The target is a DUF4242 domain-containing protein from Hyphomicrobiales, and the sequence used may be a single domain of it. The binding site spans several strands, their neighbouring loops and an acidic helical stretch near the C-terminus.

Target sequence: MASYYVVQSFTSGKSGTFPDTPIQAQSVDQARRLAQRLAAKKEMVIAFMRDGNPKTGDYGDPKLIFAYGKELPEELADMEKV

The binder is a nanobody (VHH) with this starting sequence: QVQLVESGGGLVQPGGSLRLSCAASGFTISDYVMIWVRQAPGKGPEWIAYILDGVPLTRDDSTKGRFTISRDNAKNTLYLQMTSLKPEDTALYYCARDTDGGSGSYYRGPGTQVTVSS

Computed backbone of the complex, before any changes:
Amino acid sequence: MASYYVVQSFTSGKSGTFPDTPIQAQSVDQARRLAQRLAAKKEMVIAFMRDGNPKTGDYGDPKLIFAYGKELPEELADMEKV
Amino acid sequence: QVQLVESGGGLVQPGGSLRLSCAASGFTISDYVMIWVRQAPGKGPEWIAYILDGVPLTRDDSTKGRFTISRDNAKNTLYLQMTSLKPEDTALYYCARDTDGGSGSYYRGPGTQVTVSS
Repeated sequence: MASYYVVQSFTSGKSGTFPDTPIQAQSVDQARRLAQRLAAKKEMVIAFMRDGNPKTGDYGDPKLIFAYGKELPEELADMEKV
Repeated sequence: QVQLVESGGGLVQPGGSLRLSCAASGFTISDYVMIWVRQAPGKGPEWIAYILDGVPLTRDDSTKGRFTISRDNAKNTLYLQMTSLKPEDTALYYCARDTDGGSGSYYRGPGTQVTVSS
């Protein structure tokens, strides 16, 4: 089992807002700090983590590290916060 | 060769449900960000659902919790379950995969038409 940390930002463009290429972080602290920096210039930023087995593709429930945006996905309300 | 083929669209009455499918080949869908995008006539494309590492996100301002993204890794297929459909959901729906370039570019399929009308 391994822990995975993802920072997903979204950029607003002429044709709307779209997800950027996600960034894998190495810790909760790194993910939070990167997400906070991106929040200054991005339409929406979500950082989350999960434990998983990369050989089987099995992952545990995601945990929310950081969220910023005007209309956040409702799925975030169901995540345990870290 | 990356290929995405959508299906499951059609004509449906307001309040109805549809399940869209996106069959992927040339790559393993669980390795990438996968999204659903829709484009109504005369409008720009709009992301509506996202999945990465089994974490689904839907765009609340346009779907209001009516759409659910999921995938079947054994079939290498992405799904969009749509409920409580409204005329404003009428659009071409297509799935897309991140190109890994950091540019926000996506491979996409030709799409499947959803028309919501009485």

Residues are numbered sequentially along each chain, not by an antibody scheme. Every structure and binding outcome here comes from computation rather than experiment.

In the starting model, the binder's CDR1 and framework cover target Phe18 and Pro19, CDR2 reaches from target Arg50 to Glu75, and CDR3 lies beside target Thr21. Each variant is made from, and compared with, the best design so far, called the template.

## Variant 1: I35Y/L57S

I35Y/L57S is predicted to be harmful. In the template, binder Ile35 rests against target Phe18 and Pro19, and binder Leu57 against target Pro73. Tyrosine may crowd the first site while serine removes nonpolar surface from the second, but the variant cannot be placed reliably on the target, and neither edit is isolated.

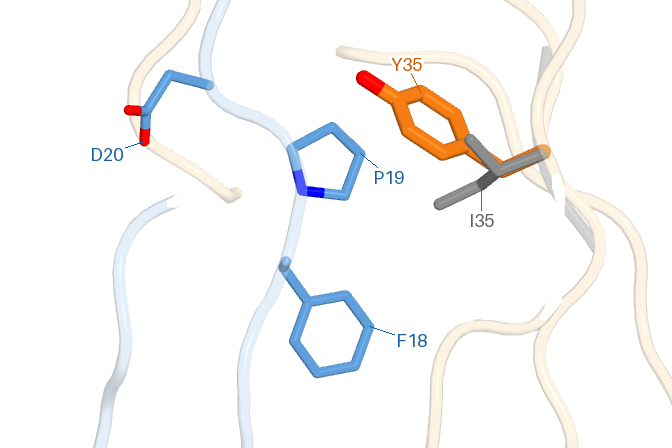
I35Y near target Phe18, Pro19 and Asp20, with the variant laid onto the template's pose, the old side chain gray, the new one orange and target residues blue. The close-ups each come from a single predicted structure, whose polar contacts are dashed; the description keeps to bonds found in a majority of the models.

## Variant 2: G54L/S103F

G54L/S103F gives a large predicted loss. Binder Gly54 only grazes target Arg50, and binder Ser103 has no lasting partner, so the template's contacts do not explain the result. The variant's binding geometry is uncertain. One possibility is that CDR2 needs a backbone shape that glycine adopts more easily than leucine.

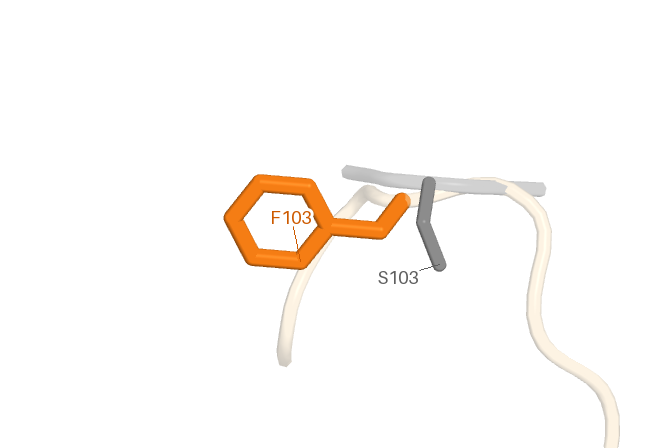
S103F, with no target residue near enough to be drawn.

## Variant 3: G54S/T58K

With G54S/T58K, the nanobody is a much poorer predicted binder. Binder Thr58 hydrogen-bonds to target Glu75 through both backbone and side chain, a compact arrangement that a long lysine may not reproduce. Serine also replaces the flexible CDR2 glycine. No dependable model of the complex emerges, and either edit could be responsible.

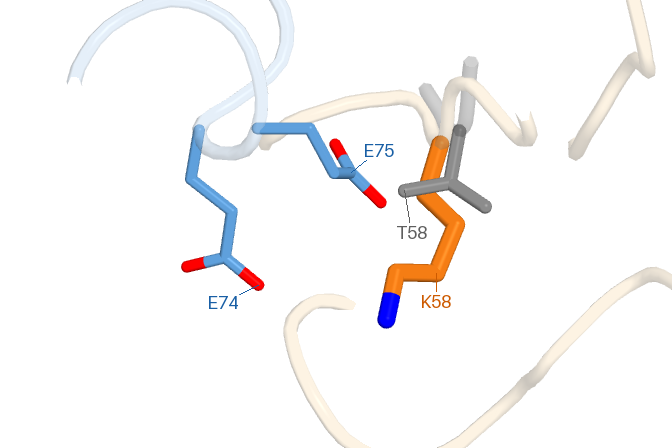
T58K beside target Glu74 and Glu75.

## Variant 4: D98G/Y106F

D98G/Y106F is predicted to be very harmful. In the template's CDR3, Asp98 hydrogen-bonds to target Thr21, and Tyr106 to the backbone of target Pro19. The edits remove both polar groups, and glycine may also loosen the loop. The variant's placement is unresolved, as is each edit's share of the loss.

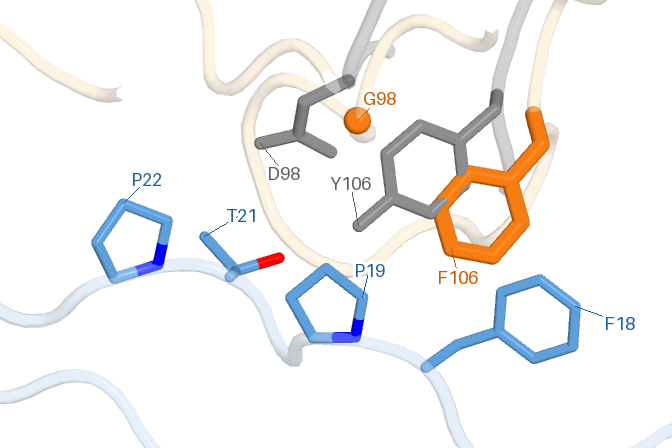
Y106F and D98G with target Phe18, Pro19, Thr21 and Pro22.

## Variant 5: L52Y

L52Y brings a large predicted gain, and this variant becomes the template. In CDR2, Leu52 touches only target Pro22. Tyr52 keeps that contact, extends to target Val6 and hydrogen-bonds to target Gln24. Nearby, binder Val33 picks up target Pro19 and binder Tyr50 picks up target Phe10, although binder Val55 loses target Arg50. A ring tipped with a hydroxyl appears well matched to a nonpolar patch with an amide at its edge.

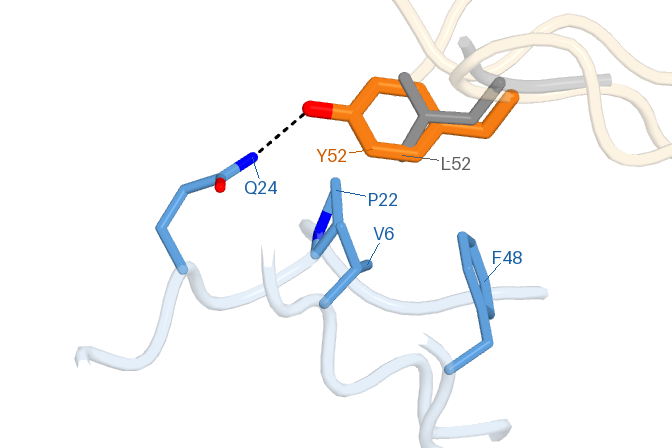
L52Y among target Val6, Pro22, Gln24 and Phe48.

## Variant 6: Y52M/L57Y

A large predicted loss follows from Y52M/L57Y. Methionine lacks the ring and hydroxyl with which binder Tyr52 engages target Val6, Pro22 and Gln24. Binder Leu57, now against target Pro73 and Leu76, gives way to a ring that may not fit. Both explanations are tentative without a trustworthy model of the variant.

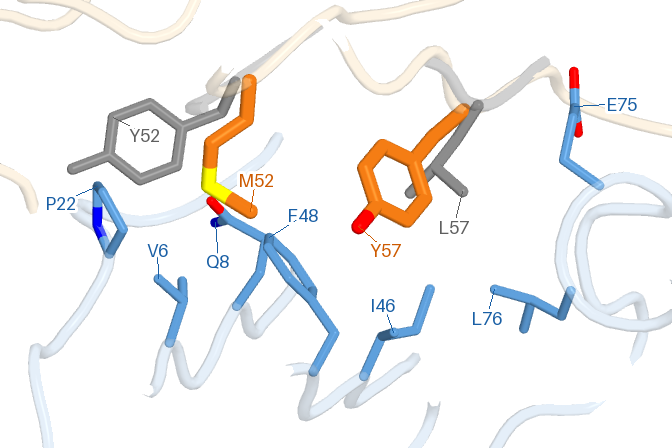
L57Y and Y52M laid onto the template's pose, with target Val6, Gln8, Pro22, Ile46, Phe48, Glu75 and Leu76.

## Variant 7: Y52K/T58L

The Y52K/T58L variant is a far poorer predicted binder. Lysine would bring a charge to the nonpolar patch at target Val6 and Pro22, and leucine cannot make the side-chain hydrogen bond from binder Thr58 to target Glu75. The complex is too uncertain to show which matters more.

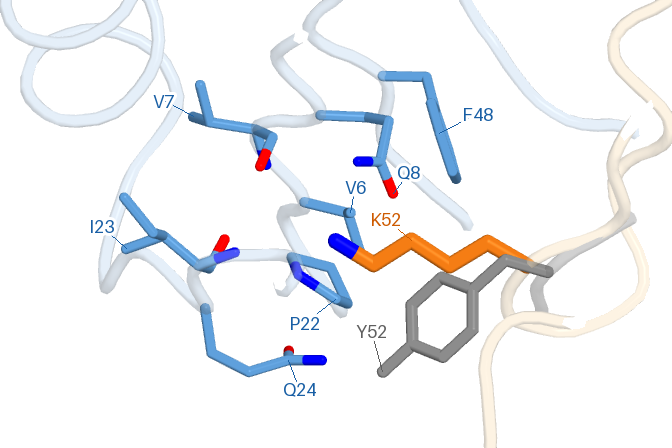
Y52K laid onto the template's pose, near target residues including Val6, Pro22, Gln24 and Phe48.

## Variant 8: I35W/Y50N

I35W/Y50N is predicted to be strongly harmful. Binder Tyr50, in CDR2, hydrogen-bonds to target Gln8 and lies against that residue, Phe10 and Pro19. Asparagine is probably too short to span them, while tryptophan may overfill the space between binder position 35 and target Phe18. The new contacts cannot be assigned with confidence.

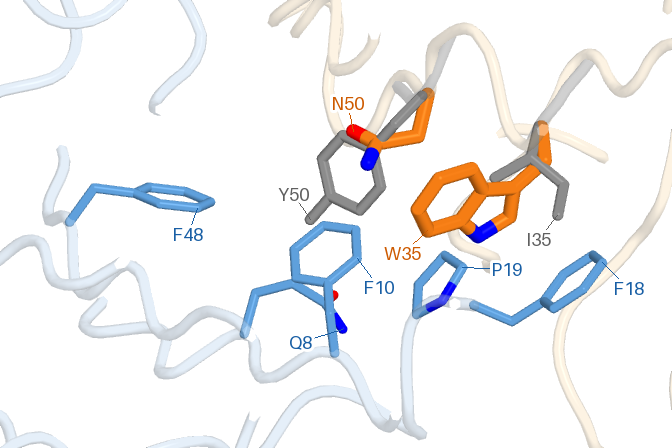
Y50N and I35W laid onto the template's pose, with target Gln8, Phe10, Phe18, Pro19 and Phe48.

## Variant 9: D98P

D98P is predicted to be harmless but offers no clear gain, so it is not kept. In this template, binder Asp98 merely brushes target Asp20, Thr21 and Pro22. Pro98 has no persistent contact, and binder Leu57 adds one with target Ile46. The aspartate seems to contribute little at this stage.

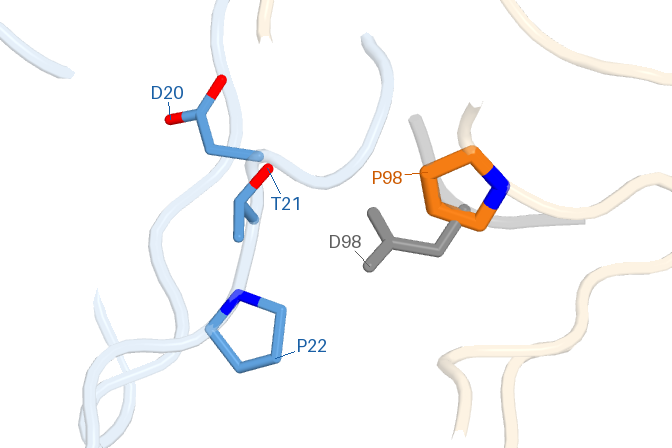
D98P near target Asp20, Thr21 and Pro22.

## Variant 10: P56K/D98N

P56K/D98N is predicted to be helpful, and both edits enter the template. Binder Lys56, like the proline before it, only skims target Glu75, and binder Asn98 stays at the fringe of target Thr21 and Pro22. Direct contacts therefore do not account for the gain. Adding a positive charge near target Glu75 and removing a negative one near target Asp20 may suit this acidic surface, but neither edit can be credited alone.

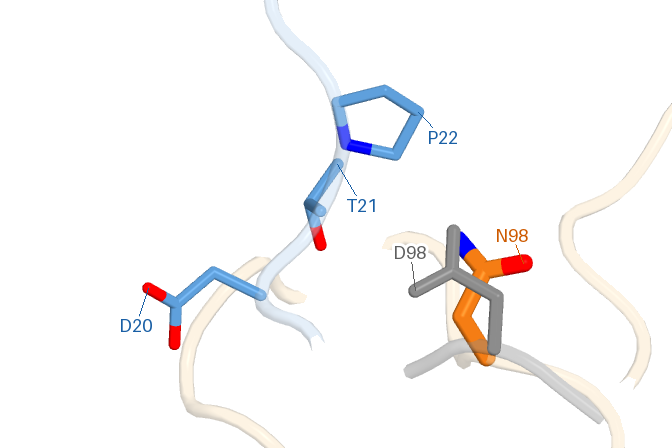
D98N near target Asp20, Thr21 and Pro22.

## Variant 11: Y52E

Y52E produces a large predicted loss. Binder Glu52 abandons target Val6, Pro22 and Gln24 for a contact with target Phe48 and a salt bridge to target Arg50. Binder Val33, Tyr50 and Asp53 lose their respective contacts with target Pro19, Phe10 and Phe48. Binder Trp47 gains target Pro19 and binder Asp53 gains target Tyr59, but the new interactions apparently cannot replace those the tyrosine supports.

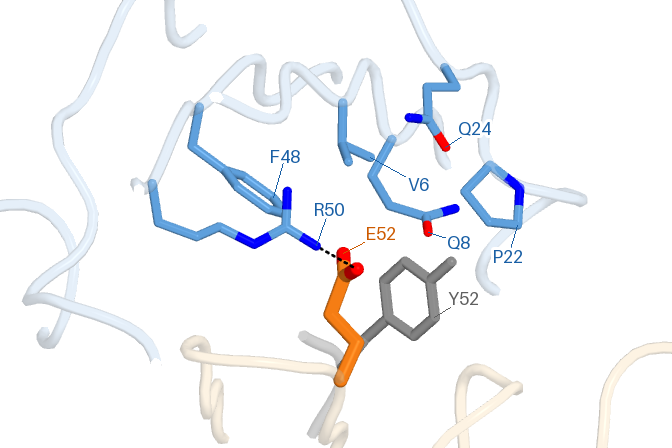
Y52E with target Val6, Gln8, Pro22, Gln24, Phe48 and Arg50.

## Variant 12: G102Q

G102Q leaves predicted binding about the same, and the template is unchanged. Gly102, in CDR3, makes only glancing contact with target Thr21, and Gln102 finds no stable partner. Binder Ser103 gains a hydrogen bond to target Asp20 without evident benefit, perhaps because exposed polar groups are served equally well by water.

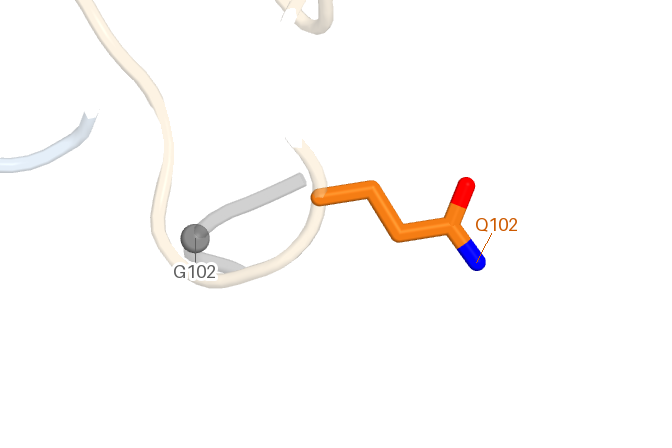
G102Q with the old binder laid onto the new pose and no target residue close enough to be drawn.

## Variant 13: Y50N

On its own, Y50N makes a much poorer predicted binder. Binder Asn50 still meets target Pro19 but loses target Phe10 and Gln8, including the hydrogen bond. Its neighbours rearrange, with binder Leu57 trading target Leu76 for Phe10 and Ile46. A small polar side chain seems unable to stand in for the ring, so this edit may also explain much of the loss in variant 8.

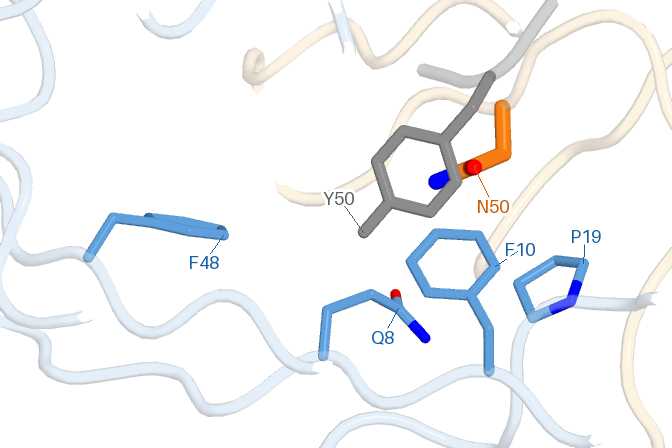
Y50N with target Gln8, Phe10, Pro19 and Phe48.

## Variant 14: D53T/T58K

D53T/T58K is predicted to be harmful. Binder Asp53 lies against target Phe48 and Arg50 and forms a salt bridge with the arginine. Thr53 exchanges these for a backbone hydrogen bond to Arg50 and contact with target Tyr59. Binder Lys58 keeps the backbone bond to target Glu75 and replaces the side-chain bond with a salt bridge, while binder Leu57 loses target Leu76. Either exchange could carry the cost.

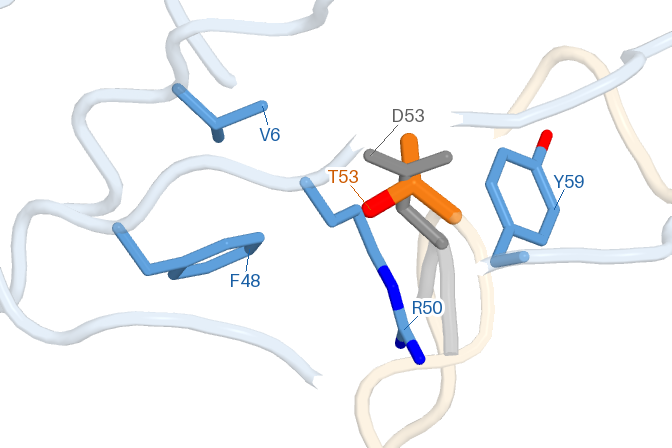
D53T with target Val6, Phe48, Arg50 and Tyr59.

## Variant 15: Y52S/G102H

The result of Y52S/G102H is a predicted loss. Binder Ser52 holds none of the tyrosine's contacts with target Val6, Pro22 and Gln24, and binder Val33 parts from target Pro19. Binder His102 remains as marginal to target Thr21 as glycine is. Since position 102 tolerates glutamine, the missing tyrosine is the likelier cause, though it is not isolated here.

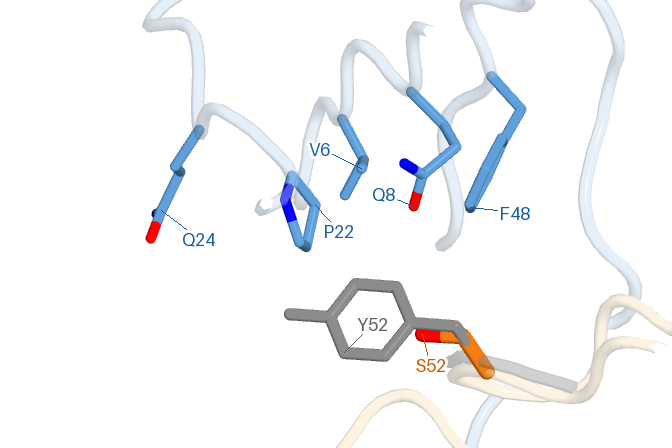
Y52S with target Val6, Gln8, Pro22, Gln24 and Phe48.

## Variant 16: D53I/G101D

D53I/G101D yields a better predicted binder, which becomes the template. Binder Ile53 gives up the salt bridge but nestles among target Tyr4, Phe48, Arg50 and Tyr59, with a backbone hydrogen bond to Arg50. The binder's Gly54 backbone and Val55 also engage that arginine, while its Val33 and Leu57 lose target Pro19 and Leu76, respectively. A branched nonpolar side chain plausibly suits this aromatic cluster. Binder Asp101 has no consistent contact, but its neighbour Asp100 gains a hydrogen bond to target Thr21, so the CDR3 edit may contribute too.

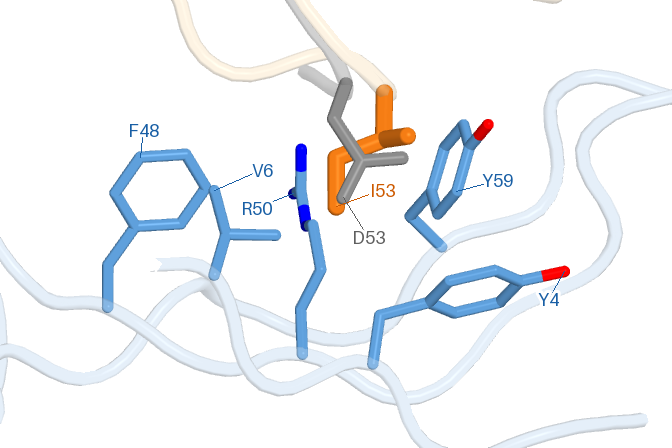
D53I among target Tyr4, Val6, Phe48, Arg50 and Tyr59.

## Variant 17: V33H

V33H leads to a predicted loss. In CDR1, Val33 touches target Pro22, and His33 reaches target Pro19 as well. However, binder Tyr50 loses its contact with target Phe10. The larger, more polar histidine may disturb that tyrosine or be costly to bury against the prolines.

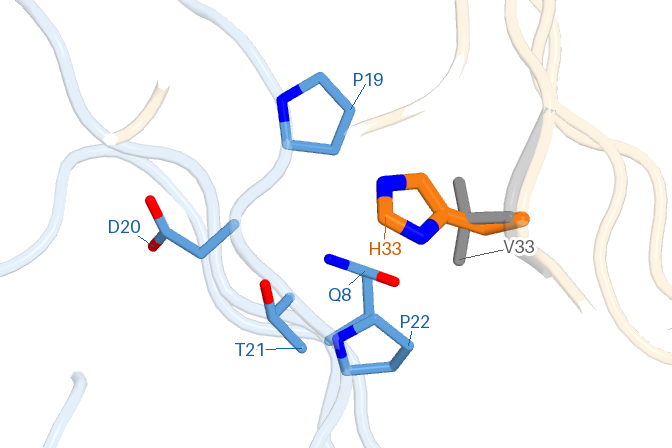
V33H with target Gln8, Pro19, Asp20, Thr21 and Pro22.

## Variant 18: Y50H

Y50H is predicted to be very harmful. Binder His50 preserves the hydrogen bond to target Gln8 and the packing against Gln8 and Pro19, but does not reach target Phe10. Binder Asp100 also loses its bond to target Thr21. Together with Y50N, this suggests that bonding to Gln8 is not enough and that tyrosine's larger, less polar ring matters.

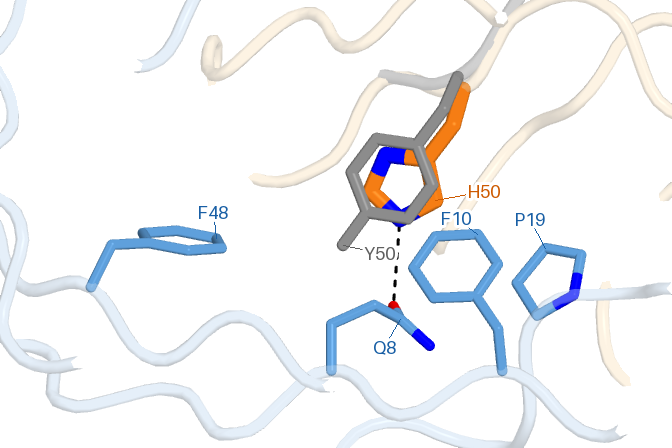
Y50H with target Gln8, Phe10, Pro19 and Phe48.

## The best design

Variant 16 ranks highest. It carries L52Y/D53I/P56K/D98N/G101D and is a far better predicted binder than the starting design, with a confidently modelled interface.

Its sequence: QVQLVESGGGLVQPGGSLRLSCAASGFTISDYVMIWVRQAPGKGPEWIAYIYIGVKLTRDDSTKGRFTISRDNAKNTLYLQMTSLKPEDTALYYCARNTDDGSGSYYRGPGTQVTVSS

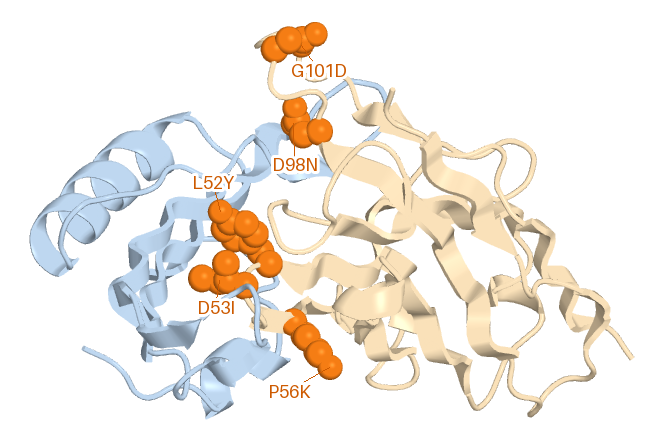
The whole final complex, with the target pale blue, the binder pale orange and side chains that differ from the start as orange spheres.

## What this target wants from a binder

The predictions favor an aromatic and nonpolar CDR2, with the clearest evidence for tyrosines at binder positions 50 and 52. Tyr50 covers target Phe10 and Pro19 while bonding to Gln8, and Tyr52 covers target Val6 and Pro22 while bonding to Gln24. Isoleucine at binder position 53, facing the aromatic residues around target Arg50, is also favored, as are binder Lys56 and Asn98, although each is supported only by paired edits.

Around this core, the best model retains binder Ile35, Val37, Pro45 and Trp47 as a nonpolar cover for target Phe18, and binder Leu57 against target Pro73. Binder Thr58, Asp100 and Tyr106 supply hydrogen bonds to target Glu75, Thr21 and the Pro19 backbone, respectively. Binder positions 98 and 102 appear more permissive once Tyr52 is present.

The predictions disfavor smaller or charged replacements for the CDR2 tyrosines, and histidine in place of binder Val33. Less certainly, because the edits come in pairs, they disfavor bulky rings at binder position 35 and replacement of Gly54, Leu57, Thr58 or Tyr106. A new salt bridge is not expected to help where it comes at the expense of close packing.